The target was a DUF5655 domain-containing protein from the Terrabacteria group, or possibly a single domain of it. The site was made mostly of loops, with some helix and strand, and offered a nanobody a mix of nonpolar patches, exposed backbone and acidic side chains.

Target sequence: MTWTCPHCARRFGRRNQSHECAPALTVEEYFSTGPAFERPIFEVVREHLESLGPVVVEPVQVGVFFKRSRMFAELRPRTRWVVLSFVVPGVVSSDRVTRRMAVSSNRTYHLTRLRSPSDVDEEVRSWLTEAYLSSPV

Starting nanobody: QWQLVESGGGLVQAGGSLRLSCTASGFAVSKGRMGWYRQTAGNEREWVAFIFKLGRTKYADSVKGRFTISRDNAKNTVYLQMNSLKPEDTAVYYCATFQRFGGFSVSWGQGTPVTVSS

Computed backbone of the complex, before any changes:
């Protein structure tokens, strides 16, 4: 089940879900601010995900969400890197994963740092592919 | 240190107008996203108007056609012109700025109360 906020048009899993409500951004508006290194990393991630099939790219105030029916990956900029978050059914044991947070018995969030487009390598692409394919339509 | 100071609130009869001002210090209003929010007791803040760095404006459906956001870069100030006010516009109005460099943060003013009597 999803709920669409009548004020910002963002979709959430629960009616009246608390969020930082703000008007929708275009991709150009999102990247008109923030650090210059962010966009090249985003483009490589987006290109990979779009090659797999339909994906909703949702820029928000804090970063960019990648969604099918729900969010399965997120990019958030920091001072010197972009944090990629992704959701897969299992636990990724790579040393590149800086944090793991189980949200259910079959969904675990993983965080990793991307400092340049080259950090989106075969390993990261395999994580993104699994996150995409395991996410509900 | 970023600061925002709102002014211009007060008591007004329905159908009336007010102009709110939000003066910034520590940053330029022209370089970021600026918004006006409002809050009634027991509820979360809701956005009412935004002006983006590139100049596009956006309004909540409840205020479209009645409210206008603008900015004056020389005075480092963002305005909310509120016309045809209704009692349901009664709230504390907050100015906000949104920063994305080094992570996301929001800076808020202290708020300016607006009461619209019927």
């Amino acid at each position: 089940m999803t709920w669409t906020c009548p004020h910002c048009a963002r979709r959430f899993g629960r009616r009246n879900q608390s969020h930082e409500c703000a008007p929708a951004l275009t991709v150009e508006e999102y990247f008109s601010t923030g650090p210059a290194f962010e966009r090249p990393i985003f483009e490589v991630v987006r290109e990979h995900l779009e090659s797999l099939g339909p994906v909703v790219v949702e820029p928000v105030q804090v970063g960019v969400f990648f969604k099918r029916s729900r969010m399965f990956a997120e990019l958030r900029p920091r001072t010197r890197w972009v944090v990629l978050s992704f959701v897969v059914p299992g636990v990724v044991s790579s040393d590149r994963v800086t944090r793991r947070m189980a949200v259910s018995s079959n969904r675990t969030y993983h965080l990793t740092r991307l400092r340049s487009p080259s950090d989106v390598d075969e390993e990261v692409r395999s994580w993104l592919t699994e996150a995409y394919l395991s996410s509900p339509v | 240190q970023w600061q925002l100071v709102e002014s211009g609130g007060g008591l007004v009869q329905a159908g009336g107008s007010l102009r709110l001002s939000c003066t910034a210090s520590g940053f330029a209003v022209s370089k970021g996203r600026m918004g006006w929010y409002r809050q009634t007791a027991g509820n979360e803040r809701e956005w009412v108007a935004f002006i983006f760095k590139l100049g596009r404006t956006k309004y909540a459906d409840s205020v479209k056609g009645r409210f206008t956001i603008s900015r004056d870069n020389a005075k480092n100030t963002v305005y909310l012109q509120m016309n045809s006010l209704k009692p349901e516009d009664t709230a504390v109005y907050y100015c906000a700025t949104f920063q994305r460099f080094g992570g996301f943060s929001v800076s808020w003013g202290q708020g300016t109360p607006v009461t619209v009597s019927s």

All structures and binding outcomes here are predictions, with no measured affinities behind them. Residues are numbered sequentially along each chain, not by an antibody scheme.

In the starting model, the nanobody's CDR2 lay along the target from Ala22 to Thr33, while framework residues Tyr37 and Trp47 met target Cys21. CDR1 reached target Leu25 and Gln61, and CDR3 covered the areas around target Tyr30, Pro35 and Val62. Each variant was made from the best design so far and compared with it.

Mutating glycine 32 to alanine, in CDR1, was predicted to improve binding. Neither residue made a lasting contact with the target, so the interface did not explain the gain. Alanine allows fewer backbone conformations than glycine and may have steadied the loop. The mutation was carried forward.

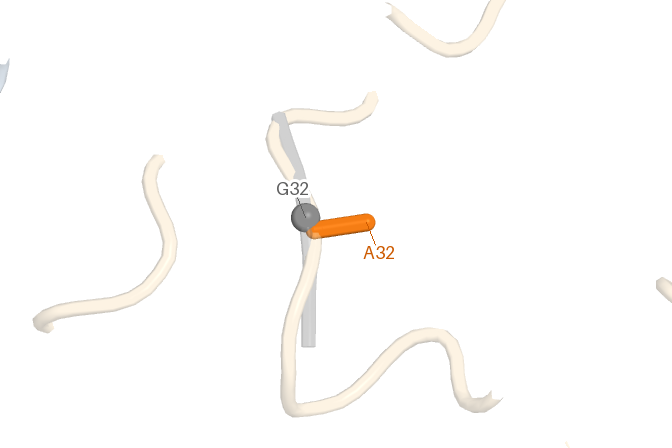
Glycine 32 to alanine, old residue in gray and new in orange, with no target residue (blue in other close-ups) near enough to draw. Only one of the repeated predictions is pictured each time, with dashes for its possible hydrogen bonds; some don't hold up in repeat predictions, and the text doesn't count them.

Changing arginine 100 to leucine, in CDR3, gave a far poorer predicted binder. The arginine had hydrogen-bonded to the backbones and side chains of target Tyr30 and Thr33, rested against Tyr30 and Gly34, and formed a salt bridge with Glu38. Leucine's side chain can supply none of those polar interactions, which may be why the variant could not be placed reliably on the target. Arg100 stayed.

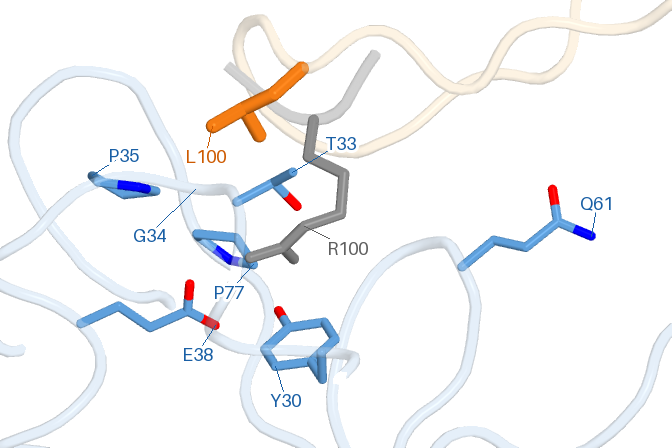
Arginine 100 to leucine, near target Tyr30, Thr33, Gly34 and Glu38.

A variant combining arginine 100 to alanine with phenylalanine 104 to methionine was expected to be a weaker binder. Ala100 only grazed target Gly34 and Pro77. Further along CDR3, Phe104 had lain against target Gln61 and Val62, whereas methionine just brushed Glu20 and Val62. The nanobody's Arg33 gained contacts with target Gln61, apparently too little to compensate. Either mutation could have caused the decline, and neither was kept.

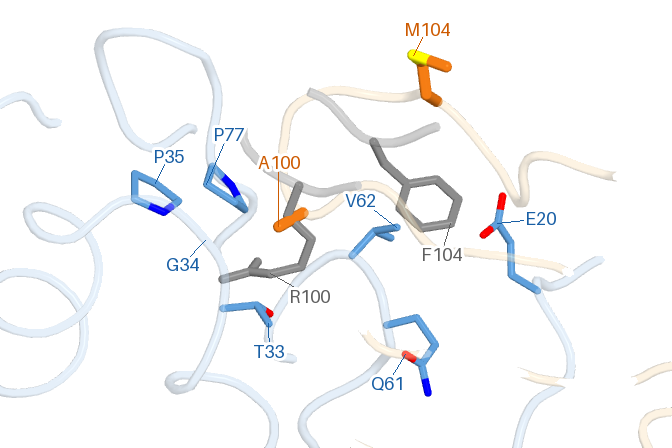
Arginine 100 to alanine and phenylalanine 104 to methionine, with target Glu20, Gly34, Gln61, Val62 and Pro77.

Together, phenylalanine 52 to histidine and phenylalanine 104 to tyrosine were predicted to impair binding severely. Phe52, in CDR2, had sat against target Pro23, Leu25 and Glu29, and Phe104 against Gln61 and Val62. Both replacements kept an aromatic ring but added polar atoms, which are costly to bury without a partner. No dependable bound arrangement emerged, and this variant alone could not separate the two effects. It was dropped.

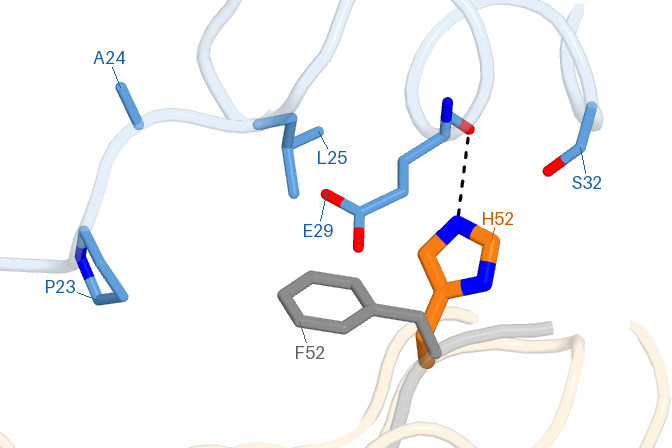
Phenylalanine 52 to histidine, beside target Pro23, Leu25 and Glu29.

The mutation of phenylalanine 52 to lysine was predicted to be strongly deleterious. A lysine might in principle pair with target Glu29, but the modelled complex was too uncertain to show any such contact. Probably a flexible, charged chain was a poor substitute for a flat ring over the target's nonpolar Pro23 and Leu25. Phe52 remained.

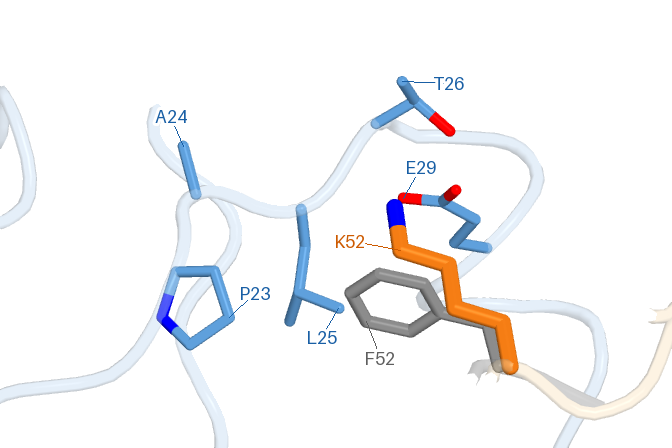
Phenylalanine 52 to lysine, overlaid on the earlier design's pose near target Pro23, Leu25 and Glu29.

With arginine 33 to isoleucine, in CDR1, the nanobody was predicted to bind much worse. Arg33 had leaned on target Leu25 while hydrogen-bonding to Thr33, Gln61 and the backbone of Tyr30. The variant found no convincing position on the target and was discarded. Isoleucine likely put branched, nonpolar bulk next to groups that needed a hydrogen-bonding partner.

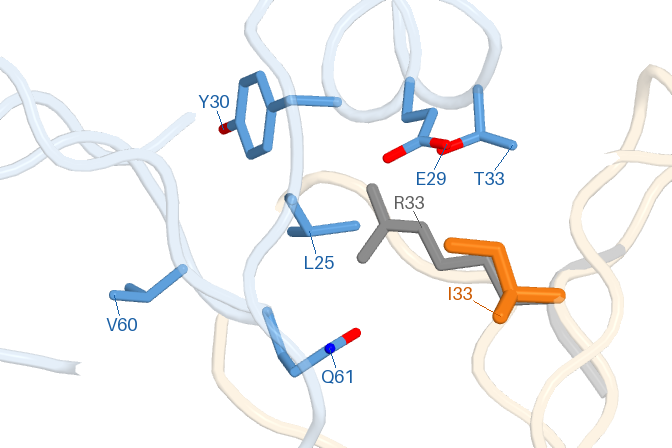
Arginine 33 to isoleucine, overlaid on the earlier design's pose near target Leu25, Tyr30, Thr33 and Gln61.

Pairing methionine 34 to valine with lysine 58 to alanine produced a better predicted binder. Position 34, in CDR1, had no persistent target contact before or after. In CDR2, Ala58 touched target Pro23 as the lysine had, suggesting that a long, charged chain was unnecessary there. The nanobody's Phe104 also picked up a contact with target Glu20. These small shifts did not reveal which mutation helped, and both joined Ala32 in the best design so far.

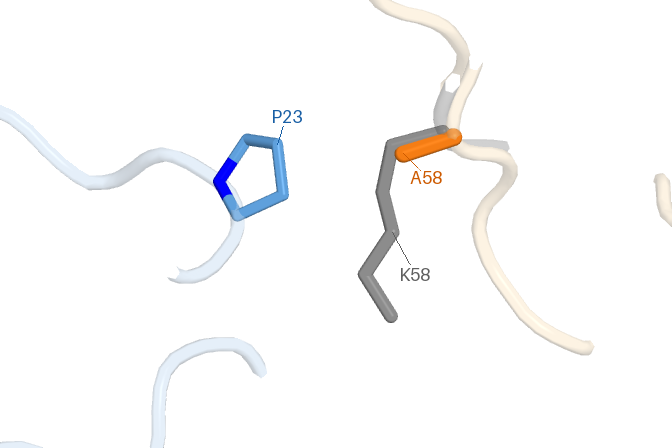
Lysine 58 to alanine, next to target Pro23.

On this background, phenylalanine 52 to histidine alone was expected to give a much weaker binder. Where the phenyl ring had covered target Pro23, Leu25 and Glu29, the histidine variant had no trustworthy fit, and it was rejected. Histidine was thus enough to do the damage without any change at position 104, plausibly because its smaller, more polar ring suited this largely nonpolar patch poorly.

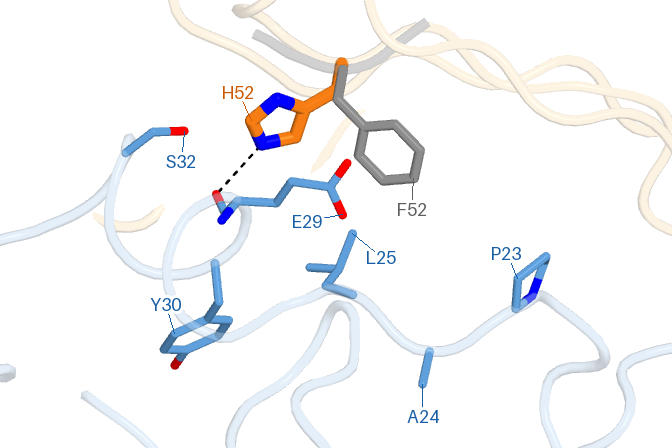
Phenylalanine 52 to histidine, among target Pro23, Leu25, Glu29 and Tyr30.

Arginine 100 to leucine, now made in the updated design, was predicted to impair binding. This time the complex could be modelled, but leucine only skimmed target Tyr30, Gly34 and Pro35, without arginine's hydrogen bonds or its salt bridge to Glu38. The rest of CDR3 felt the change too: Phe101 came away from target Gly34 and Pro35, and Phe104 from Glu20. A new hydrogen bond from the backbone of the nanobody's Gly102 to target Thr79 did not appear to make up for this, and the mutation was left behind.

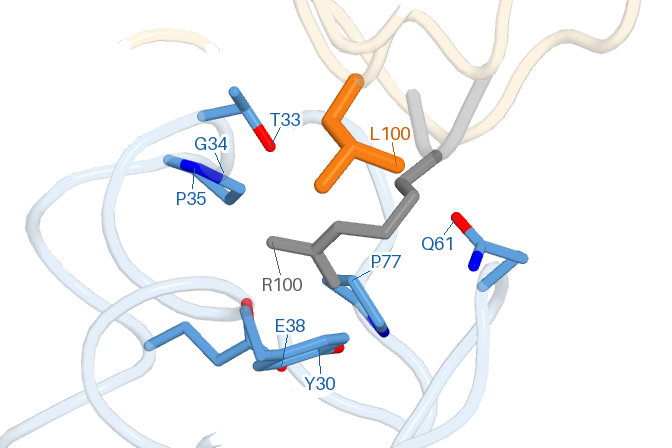
Arginine 100 to leucine, with target Tyr30, Gly34, Pro35 and Glu38.

The variant carrying lysine 31 to arginine and arginine 100 to glutamine was a poorer predicted binder. At CDR1 position 31, either side chain made only glancing contact with target Thr33. Gln100 settled against target Thr33 and Gly34 but, although polar, reproduced neither the hydrogen bonds nor the salt bridge of arginine. The nanobody's Phe104 lost its hold on target Glu20 and Gln61, while Arg33 gained contacts with Gln61. Position 100 was the likelier cause, though that mutation was not tested alone. Neither was retained.

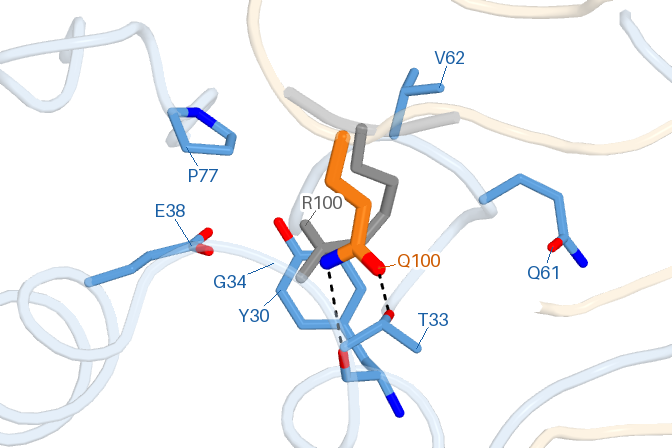
Arginine 100 to glutamine, near target Tyr30, Thr33, Gly34 and Glu38.

Predicted binding fell sharply with phenylalanine 50 to valine plus glycine 102 to isoleucine. In CDR2, Phe50 had spanned target Ala22 and Pro23, and the shorter valine reached only Pro23. In CDR3, Gly102 had lightly touched target Arg78 and Thr79, and isoleucine, for all its added bulk, merely grazed Thr79. Elsewhere, the nanobody lost hydrogen bonds from Arg33 to target Thr33 and from Tyr37 to the backbone of target Cys21, and Phe52 slipped off Pro23. Either mutation might have unsettled the wider interface, and both were set aside.

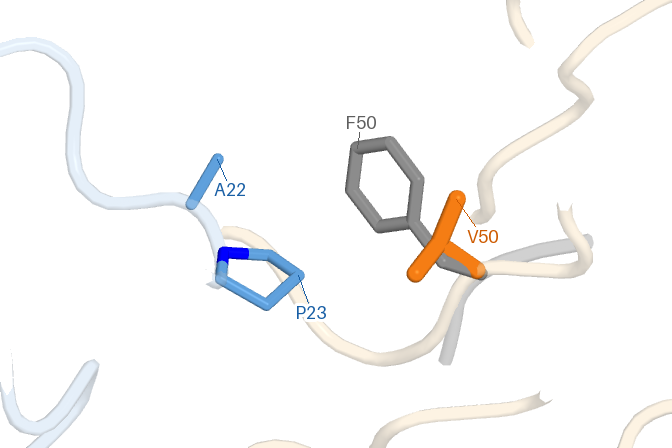
Phenylalanine 50 to valine, beside target Ala22 and Pro23.

Mutating arginine 33 to glutamine was predicted to be beneficial. Glutamine kept the hydrogen bond to target Gln61 and gave up arginine's contacts with Leu25, Tyr30 and Thr33. Meanwhile, the nanobody's Leu54 gained contact with target Glu29, and Arg100 traded packing against target Gly34 for Pro77. A shorter, neutral side chain may have satisfied Gln61, as isoleucine could not, while easing crowding or charge repulsion near Arg100. This became the best design so far.

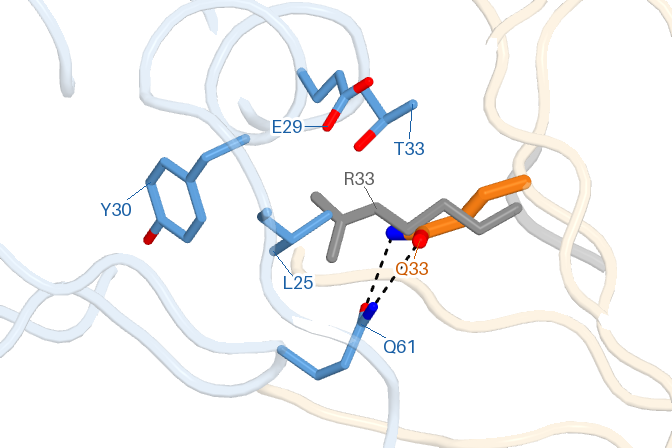
Arginine 33 to glutamine, with target Leu25, Tyr30, Thr33 and Gln61.

With Gln33 in place, phenylalanine 52 to lysine made a far poorer predicted binder. Once the ring over target Pro23, Leu25 and Glu29 was gone, the nanobody again had no well-defined placement. Removing the positive charge at position 33 had evidently not made lysine acceptable, which pointed to a need for nonpolar packing. Phenylalanine was kept.

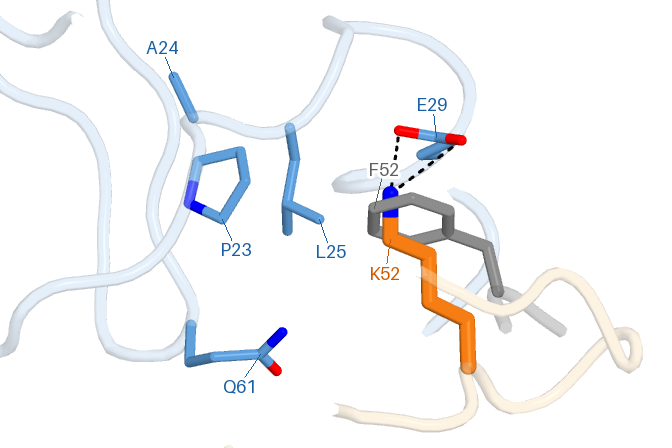
Phenylalanine 52 to lysine, near target Pro23, Leu25, Glu29 and Gln61.

The combination of glutamine 33 to glycine and alanine 58 to serine was predicted to bind worse. Glycine, having no side chain, lost the hydrogen bond to target Gln61, while Ser58 still touched target Pro23. The nanobody's Trp47 also lost its hydrogen bond to the backbone of target His7 and its contact with Cys21, and Phe50 parted from target Ala22. The result fitted a role for the Gln61 bond, although serine may have contributed. Neither mutation went forward.

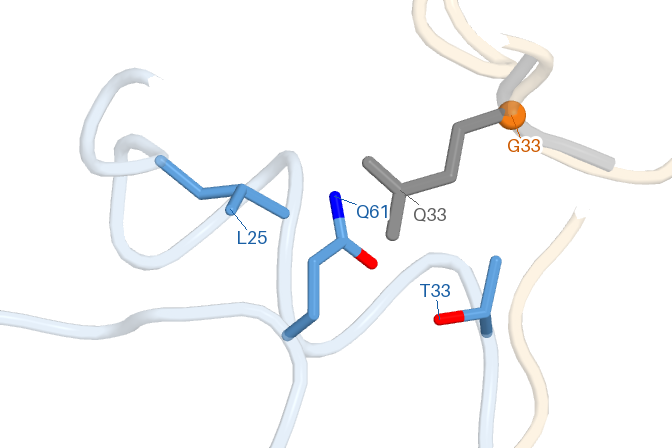
Glutamine 33 to glycine, with target Leu25, Thr33 and Gln61.

Changing glycine 103 to aspartate, in CDR3, was predicted to be roughly neutral. Glycine had been in faint contact with target Pro77 and Arg78. Aspartate only brushed Arg78 and formed no salt bridge, a reminder that placing opposite charges near each other does not guarantee a gain. The design kept its glycine.

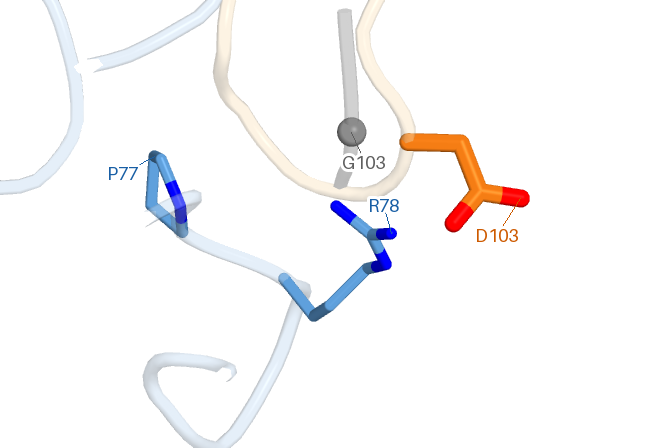
Glycine 103 to aspartate, beside target Pro77 and Arg78.

The best design overall carried glycine 32 to alanine, arginine 33 to glutamine, methionine 34 to valine and lysine 58 to alanine. It was a far better predicted binder than the start, with moderate confidence in its modelled interface.

Final nanobody: QWQLVESGGGLVQAGGSLRLSCTASGFAVSKAQVGWYRQTAGNEREWVAFIFKLGRTAYADSVKGRFTISRDNAKNTVYLQMNSLKPEDTAVYYCATFQRFGGFSVSWGQGTPVTVSS

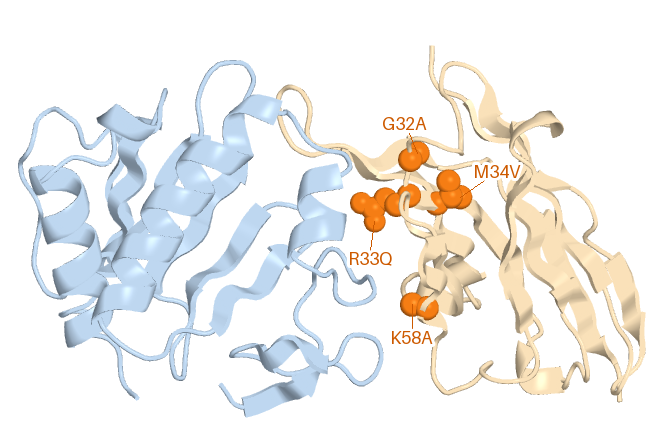
The final complex, with the target in pale blue, the nanobody in pale orange and the side chains that differ from the start as orange spheres.

For this target, the predictions favored a binder that covered the nonpolar stretch at Ala22, Pro23 and Leu25 with aromatic side chains. The nanobody's Phe52 was the clearest case, since histidine and lysine both brought large predicted losses. Phe50, and Phe104 against target Gln61 and Val62, also looked worth keeping, though they were changed only alongside other mutations. Framework residues Tyr37 and Trp47 hydrogen-bonded to the target's backbone but were never varied.

On the polar side, the predictions favored arginine at binder position 100, hydrogen-bonded to target Tyr30, over leucine, alanine or glutamine. At position 33 they preferred a glutamine that could bond to target Gln61, with arginine a poorer option and side chains unable to make that bond best avoided. Small nonpolar residues suited position 32 and, as a pair, positions 34 and 58, while an added negative charge at 103 brought no predicted benefit.